Researcher: An exposed isoleucine sits on a strand of FimG, a fimbrial protein from Gammaproteobacteria, within the site our nanobody covers.

The target sequence is: MTAIVTGSTDNTGYYKNEGTAENIQIELRDDQDATLKNGDSKTVIVDEITRNAQFPLKARAITVNGNASQGTIEALINVIYIWQ

The starting nanobody is: QVQLQESGGGSVQAGGSLKLSCAASGRTSGINLWGWFRQAPGQDREFVATINSRGRPSYADSVKGRFTISRDNAKNTGYLQMNSLKPEDTAVYYCAAGVSSGGYNYIVETYWGQGTQVTVSS

A model of the two together, with the target as the first chain:
Amino acid sequence: MTAIVTGSTDNTGYYKNEGTAENIQIELRDDQDATLKNGDSKTVIVDEITRNAQFPLKARAITVNGNASQGTIEALINVIYIWQ
Amino acid sequence: QVQLQESGGGSVQAGGSLKLSCAASGRTSGINLWGWFRQAPGQDREFVATINSRGRPSYADSVKGRFTISRDNAKNTGYLQMNSLKPEDTAVYYCAAGVSSGGYNYIVETYWGQGTQVTVSS
């Protein structure tokens, strides 16, 4: 199974903060600490016993250009599945 | 549960425009996400654009500024307006619909269209 991540990005190429904090981006990583940029995919293994697949994601707030302000952090990330 | 039918593909000269449509039928009430993907011969399927239930679009860098995704919830239809087309945009374009379940707003199943060919000649 292949999962694809998408969402709104800003000029840094990372996911845009839709909250009130300025100069904040959201970075996604997989469970191997590889960065998942907008449109990136990962093939995940379907568990033969449970018949479930897991797509673990880590998210962190980053400030590519510095000068982050106080405020809220919000991002909507879509995960799209391709069954093969 | 959900069937998708693309239309609007074809051949066009570089610099031209095409508008793709994707009509959904069946149990369409749970569609949260519309997407367009493309696949050129010998390549993996590539993300092009998505639009979520709030109307927020997302684009691949290679099409940003040239392509516009939209949705018409009343018609259960997704659209991709493609302007300033280049030969490297040549591919089979696939429509995708992400369907949510219950009271939570997350995708539990993705449906795919059969694909429509877009050919851009120089």
């Amino acid at each position: 199974m292949t999962a694809i991540v998408t969402g709104s990005t800003d000029n840094t190429g990372y996911y845009k903060n839709e909250g009130t904090a300025e100069n904040i981006q959201i970075e996604l990583r997989d469970d191997q600490d590889a960065t998942l940029k907008n449109g990136d995919s990962k093939t995940v293994i379907v568990d033969e016993i449970t018949r479930n697949a897991q797509f673990p994601l880590k998210a962190r707030a980053i400030t590519v250009n510095g000068n982050a302000s106080q405020g809220t952090i919000e991002a909507l990330i879509n995960v799209i599945y391709i069954w093969q | 549960q959900v069937q998708l039918q693309e239309s609007g593909g074809g051949s066009v000269q570089a610099g031209g425009s095409l508008k793709l449509s994707c009509a959904a039928s069946g149990r369409t009430s749970g569609i949260n996400l519309w997407g367009w993907f493309r696949q050129a011969p010998g390549q993996d399927r590539e993300f092009v654009a998505t639009i979520n239930s709030r109307g927020r679009p997302s684009y691949a860098d290679s099409v940003k500024g040239r392509f516009t995704i939209s949705r018409d919830n009343a018609k259960n239809t997704g659209y991709l307006q493609m302007n300033s087309l280049k030969p490297e945009d040549t591919a089979v374009y696939y429509c995708a619909a992400g369907v949510s379940s219950g009271g939570y707003n997350y995708i539990v199943e993705t449906y795919w269209g059969q694909g429509t060919q877009v050919t851009v000649s120089s």

How do they meet?

Modeller: Every structure and binding outcome here is computed, and none of these nanobodies has been made or assayed. Numbering runs sequentially along each chain, without an antibody scheme. That isoleucine is FimG Ile80, contacted by binder Leu33, Phe37 and Trp112. The binder's CDR2 loop lies along target Thr6, Gly7, Ser8 and Asn38. Each mutant is built on, and compared with, the best design so far, the incumbent.

Researcher: Should I expect p.Ser58Gln/p.Thr110Leu in the nanobody to boost binding?

Modeller: No, expect a decline. Ser58 rests against target Gly7 and hydrogen-bonds to its backbone and to target Asn38, while Thr110 in CDR3 grazes target Ile80 and Tyr81. Glutamine may be too long, but the mutant has no reliable placement to confirm that.

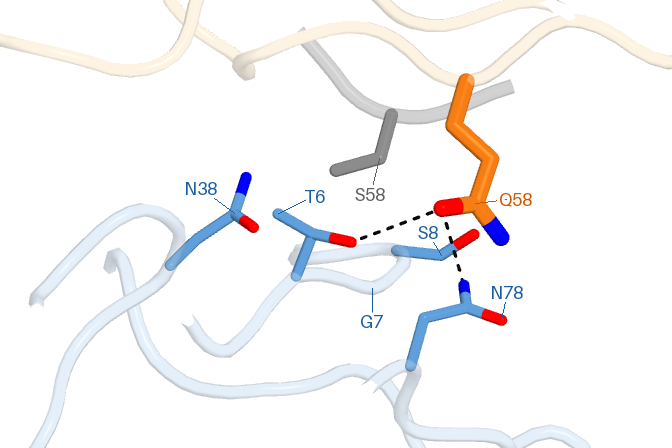
The p.Ser58Gln substitution, with the old side chain gray, the new one orange, and target residues including Gly7 and Asn38 blue. Each close-up shows one of several predicted models, with close polar atoms joined by dashes; the text goes by what most predictions agree on, which may be fewer bonds.

Researcher: Pick the word for p.Arg54Lys/p.Ile107Val binding: stronger or weaker?

Modeller: Neither; it is predicted to be about equal. Arg54 forms a salt bridge with target Glu74 and leans on target Leu76, whereas lysine only brushes the glutamate. Val107 loses a faint contact with target Val79. These contacts seem dispensable.

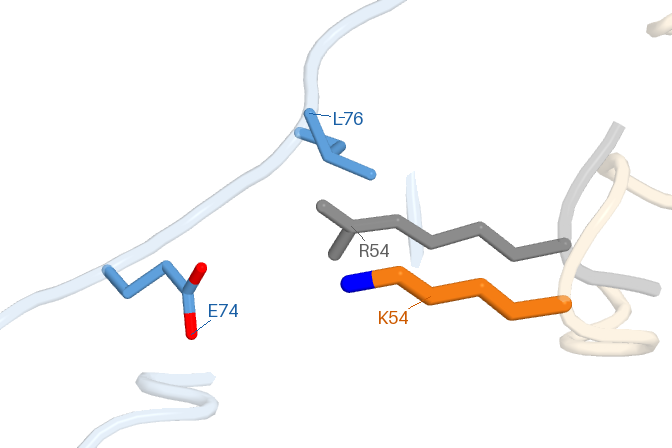
The p.Arg54Lys substitution beside target Glu74 and Leu76.

Researcher: Give a verdict on p.Ser29Phe/p.Thr110Asn: tighter, looser or the same?

Modeller: The same, as modelled. Asn110 sits more fully against target Ile80 and Tyr81 than threonine does, while position 29 in CDR1 stays out of the interface. The starting design remains the incumbent.

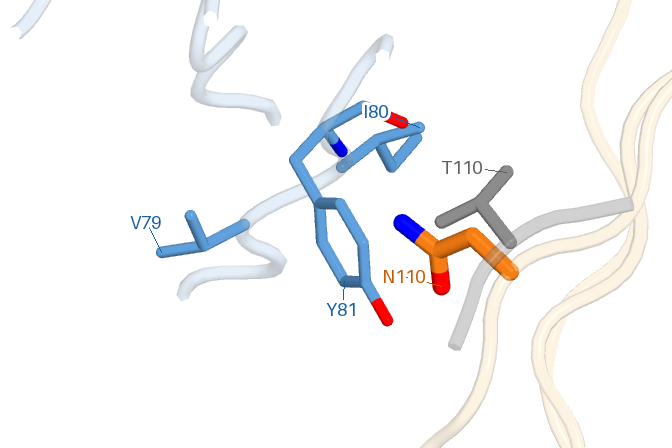
The p.Thr110Asn substitution with target Val79, Ile80 and Tyr81.

Researcher: How would p.Pro57Ser/p.Ser58Thr change the interaction?

Modeller: It is predicted to weaken it. The incumbent's Pro57 makes a backbone hydrogen bond to target Ser8, but the mutant's contacts are uncertain. Losing proline could loosen the loop, or threonine's extra methyl could crowd target Gly7.

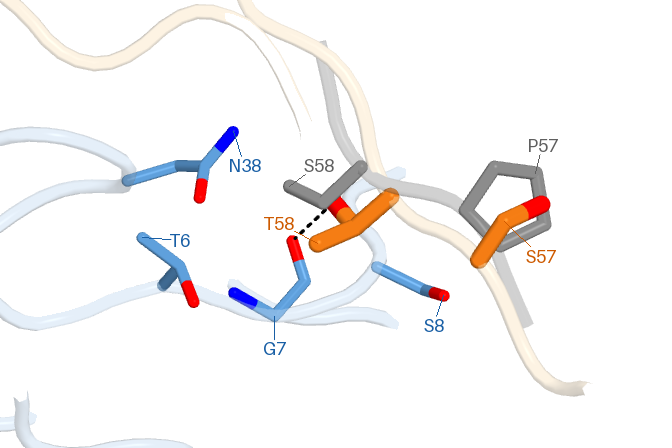
The p.Pro57Ser/p.Ser58Thr pair near target Gly7, Ser8 and Asn38.

Researcher: Is p.Ser58Asn/p.Tyr59Val an improvement or a regression?

Modeller: A predicted regression, with no dependable bound arrangement. Ser58 and Tyr59 both hydrogen-bond to target Asn38 in the incumbent. Tyr59's is a backbone bond, so valine might disturb it indirectly, or the larger Asn58 might fit poorly.

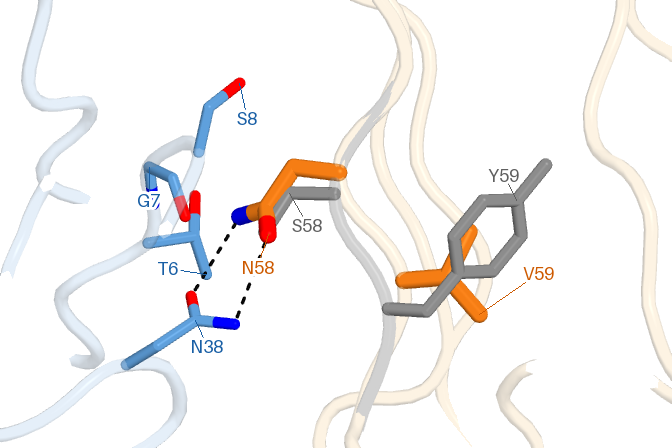
The p.Ser58Asn/p.Tyr59Val pair near target Gly7 and Asn38.

Researcher: Where does p.Arg56Asp/p.Thr110Asn stand relative to the incumbent?

Modeller: Ahead in predicted binding, so both substitutions carry forward. Asn110 lies against target Ile80 and Tyr81 and hydrogen-bonds to the tyrosine's backbone, a natural partner for an amide. Asp56 removes a positive charge near target Lys16, but turns a salt bridge with target Glu18 into a like-charge pairing. Asn110 brings no gain alongside Phe29, so I cannot credit it alone.

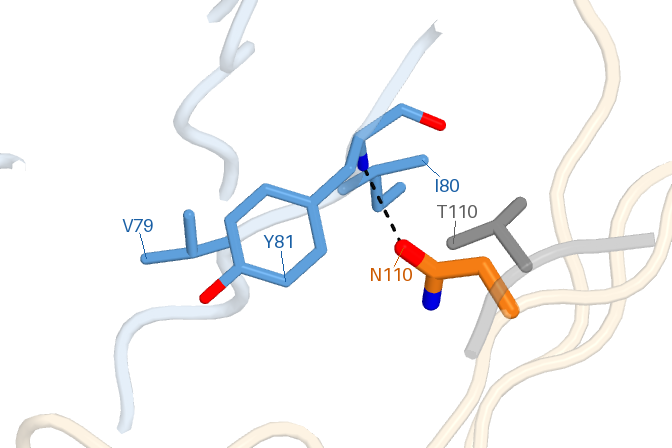
The p.Thr110Asn substitution beside target Ile80 and Tyr81.

Researcher: Should I expect p.Ser58Arg/p.Gly103Pro to boost binding?

Modeller: No, expect a steep decline. The mutant cannot be placed with confidence. Gly103 in CDR3 has no lasting target contact, so I suspect arginine's bulk where serine fits against target Gly7.

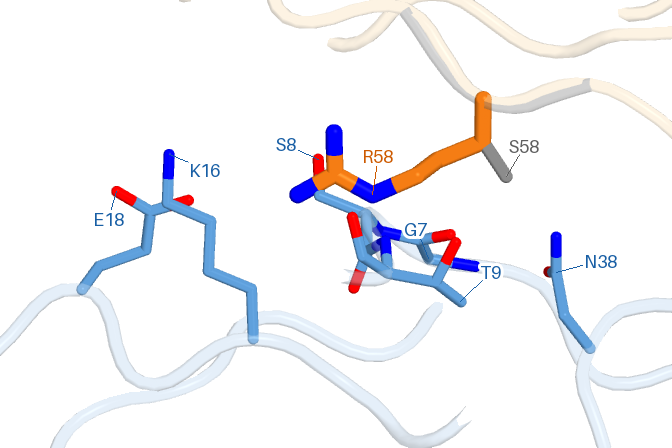
The p.Ser58Arg substitution, laid onto the earlier design's pose, near target Gly7, Glu18 and Asn38.

Researcher: Stronger or weaker for p.Gly102Trp/p.Asn110Arg?

Modeller: Much weaker, by prediction, and its contacts are unresolved. Arginine may be too long to reproduce Asn110's bond to the target Tyr81 backbone. Gly102 has no stable contact to lose, though tryptophan could reshape CDR3.

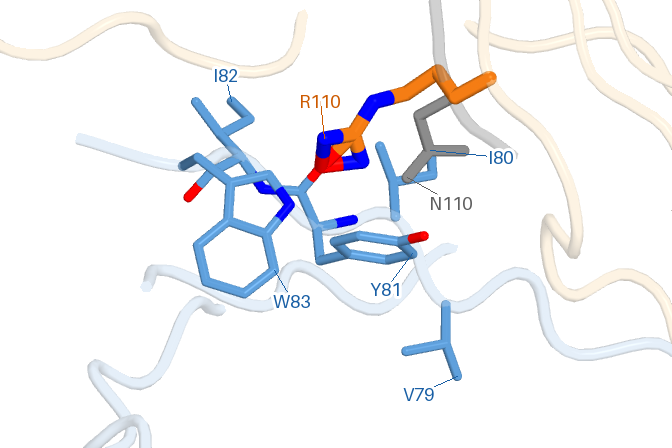
The p.Asn110Arg substitution with target Val79 through Trp83.

Researcher: What is the verdict on p.Ser58Asp/p.Asn110Trp?

Modeller: Looser, as computed. Asp58 keeps the bond to target Asn38 but lets go of target Gly7. Trp110 still contacts target Ile80, and bonds to the backbone of target Val79 in place of Tyr81. Elsewhere, Leu33 leaves target Ile80 and Thr50 loses its bond to target Thr6, suggesting that the whole interface shifts.

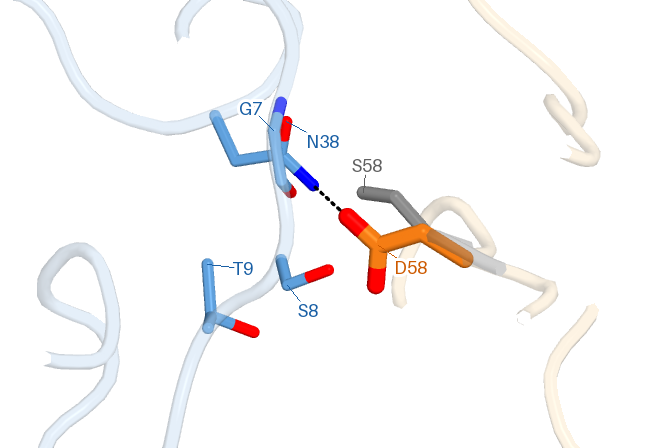
The p.Ser58Asp substitution near target Gly7 and Asn38.

Researcher: How would p.Gly102Pro/p.Ile107Leu change the interaction?

Modeller: No change is expected. Pro102 makes no sustained contact, and Leu107 just skims target Val79. Binder Lys64 regains a hydrogen bond to target Thr9, but the incumbent stays.

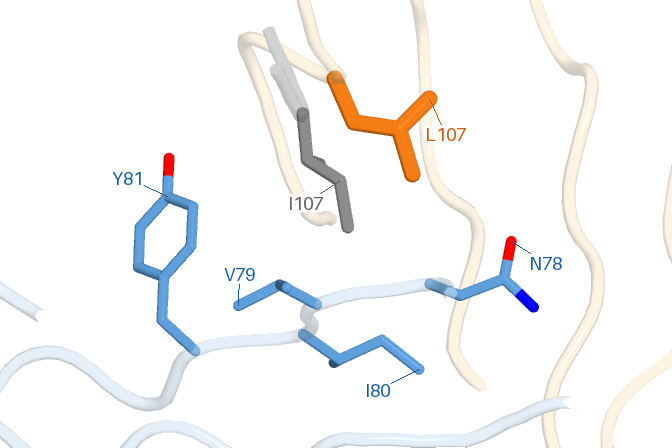
The p.Ile107Leu substitution with target Asn78 through Tyr81.

Researcher: Is p.Leu33Met/p.Pro57Ser an improvement or a regression?

Modeller: A large predicted regression, without a trustworthy bound structure. Leu33 in CDR1 nestles against target Asn78 and Ile80, where flexible methionine may fit less well. Pro57 now only grazes target Ser8, yet both mutants carrying Ser57 fall behind, so its stiffness may matter too.

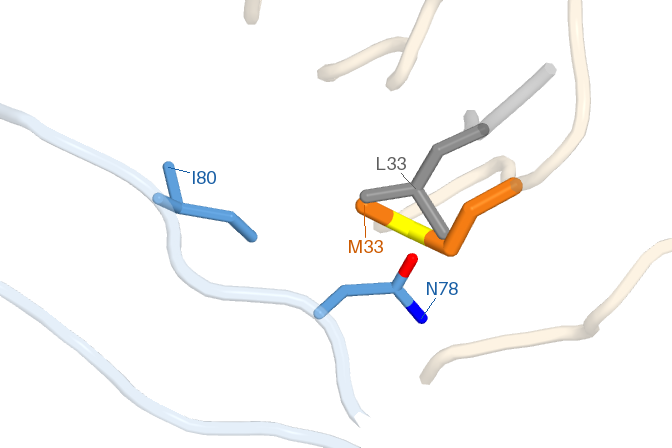
The p.Leu33Met substitution beside target Asn78 and Ile80.

Researcher: Where does p.Thr50His/p.Asn52Trp stand?

Modeller: Far behind the incumbent in predicted binding. Thr50 touches and hydrogen-bonds to target Thr6, and Asn52 rests on target Leu76. The added rings may overfill this space, although the mutant's position is too uncertain to tell.

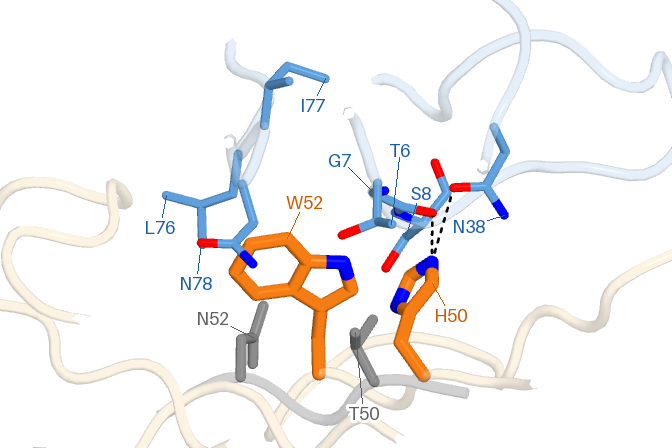
The p.Thr50His/p.Asn52Trp pair near target Thr6, Leu76 and Asn78.

Researcher: Should I expect a boost from p.Leu33Val/p.Ile107Trp?

Modeller: No, expect a decline. No clear binding mode emerges. Valine may fall short of target Asn78 and Ile80, which leucine reaches, while tryptophan adds bulk where Ile107 has no persistent contact.

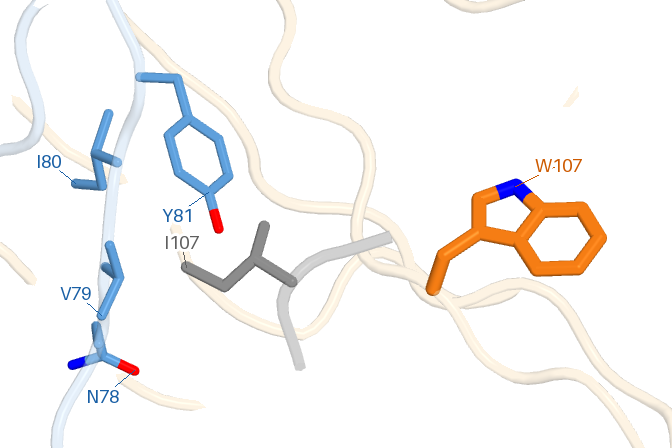
The p.Ile107Trp substitution, laid onto the earlier design's pose, with target Asn78 through Tyr81.

Researcher: Stronger or weaker for p.Asn52His/p.Gly103Pro?

Modeller: Stronger, as modelled, and this becomes the incumbent. His52 keeps the contact with target Leu76, and Pro103, like glycine, stays off the interface. The gains appear at binder Asp56: a backbone hydrogen bond to target Ser8 and a salt bridge with target Lys16. The loops may settle differently, but the substituted residues' own contacts do not explain the result.

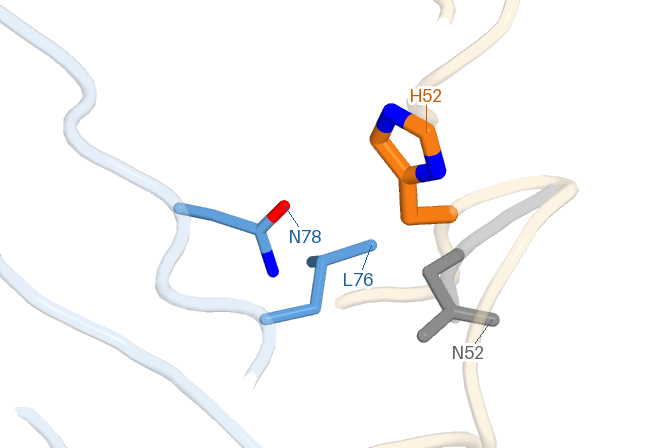
The p.Asn52His substitution beside target Leu76 and Asn78.

Researcher: Tighter, looser or the same for p.Gly55Glu/p.Asn110Ser?

Modeller: Far looser, by prediction. Glu55 makes fuller contact with target Leu76 than glycine does. Ser110 still touches target Tyr81, but loses both the bond to its backbone and the contact with target Ile80, perhaps because serine is too short. Binder Tyr59 also loses its bond to target Asn38.

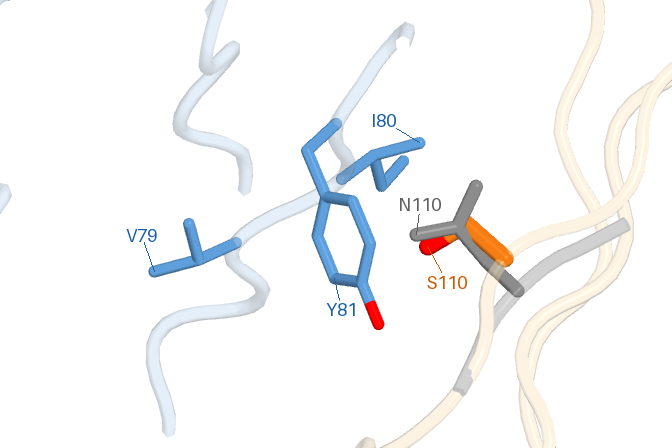
The p.Asn110Ser substitution with target Val79, Ile80 and Tyr81.

Researcher: How would p.Asp56Asn/p.Ser58Ala change the interaction?

Modeller: It is predicted to strengthen it, and both substitutions are kept. Asn56 gives up the links to target Ser8 and Lys16, but replaces repulsion from target Glu18 with a hydrogen bond. Ala58 stays against target Gly7 without serine's hydrogen bonds. Either substitution could drive the gain, but I infer that small size matters more than hydrogen bonding at 58.

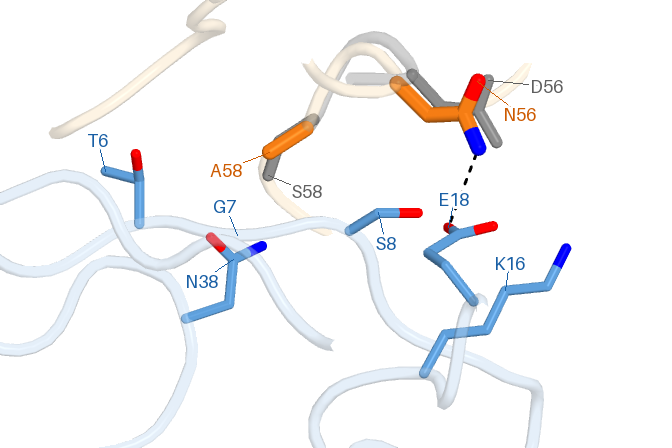
The p.Asp56Asn/p.Ser58Ala pair near target Gly7, Lys16, Glu18 and Asn38.

Researcher: Is p.His52Val/p.Arg54Gln an improvement or a regression?

Modeller: A large computed regression. Val52 still meets target Leu76, but Gln54 loses arginine's light touch there, and Asn110 slips off target Ile80. Thr50 gains a hydrogen bond to target Asn78, and Pro57 a backbone bond to target Ser8, so the contacts do not account for a drop this size.

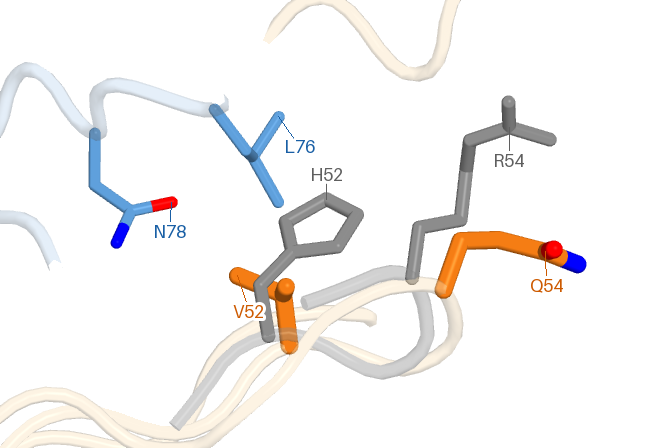
The p.His52Val/p.Arg54Gln pair beside target Leu76 and Asn78.

Researcher: Which design is best overall?

Modeller: The one carrying p.Asn52His/p.Arg56Asn/p.Ser58Ala/p.Gly103Pro/p.Thr110Asn. It is predicted to bind far better than the start, with moderate confidence in its interface.

Its sequence is: QVQLQESGGGSVQAGGSLKLSCAASGRTSGINLWGWFRQAPGQDREFVATIHSRGNPAYADSVKGRFTISRDNAKNTGYLQMNSLKPEDTAVYYCAAGVSSGPYNYIVENYWGQGTQVTVSS

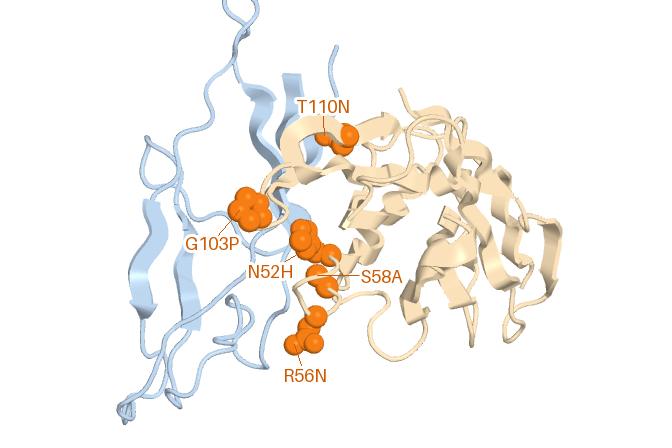
The final complex, with the target pale blue, the binder pale orange, and side chains that differ from the start as orange spheres.

Researcher: What does FimG want from a binder?

Modeller: The predictions favor covering the target's strand isoleucines, Ile4, Ile80 and Ile82, with the largely hydrophobic surface of binder Leu33, Phe37, Arg45 and Trp112. Beside it, they favor an amide at 110 that reaches the target Tyr81 backbone. Framework Phe47 covers target Thr6, Asn38 and Gly39, and Lys64 bonds to target Thr9, though no mutant probes the framework.

In CDR2, they favor a small hydroxyl side chain at 50 for target Thr6, histidine at 52 on target Leu76, a neutral amide at 56 for target Glu18, and a tiny side chain at 58 against target Gly7, with Tyr59's backbone bond to target Asn38 intact.

They disfavor anything larger than serine at 58, paired rings at 50 and 52, and the tried replacements of Leu33, Pro57 and Asn110. Because every mutant pairs two substitutions, each single-position preference remains an inference.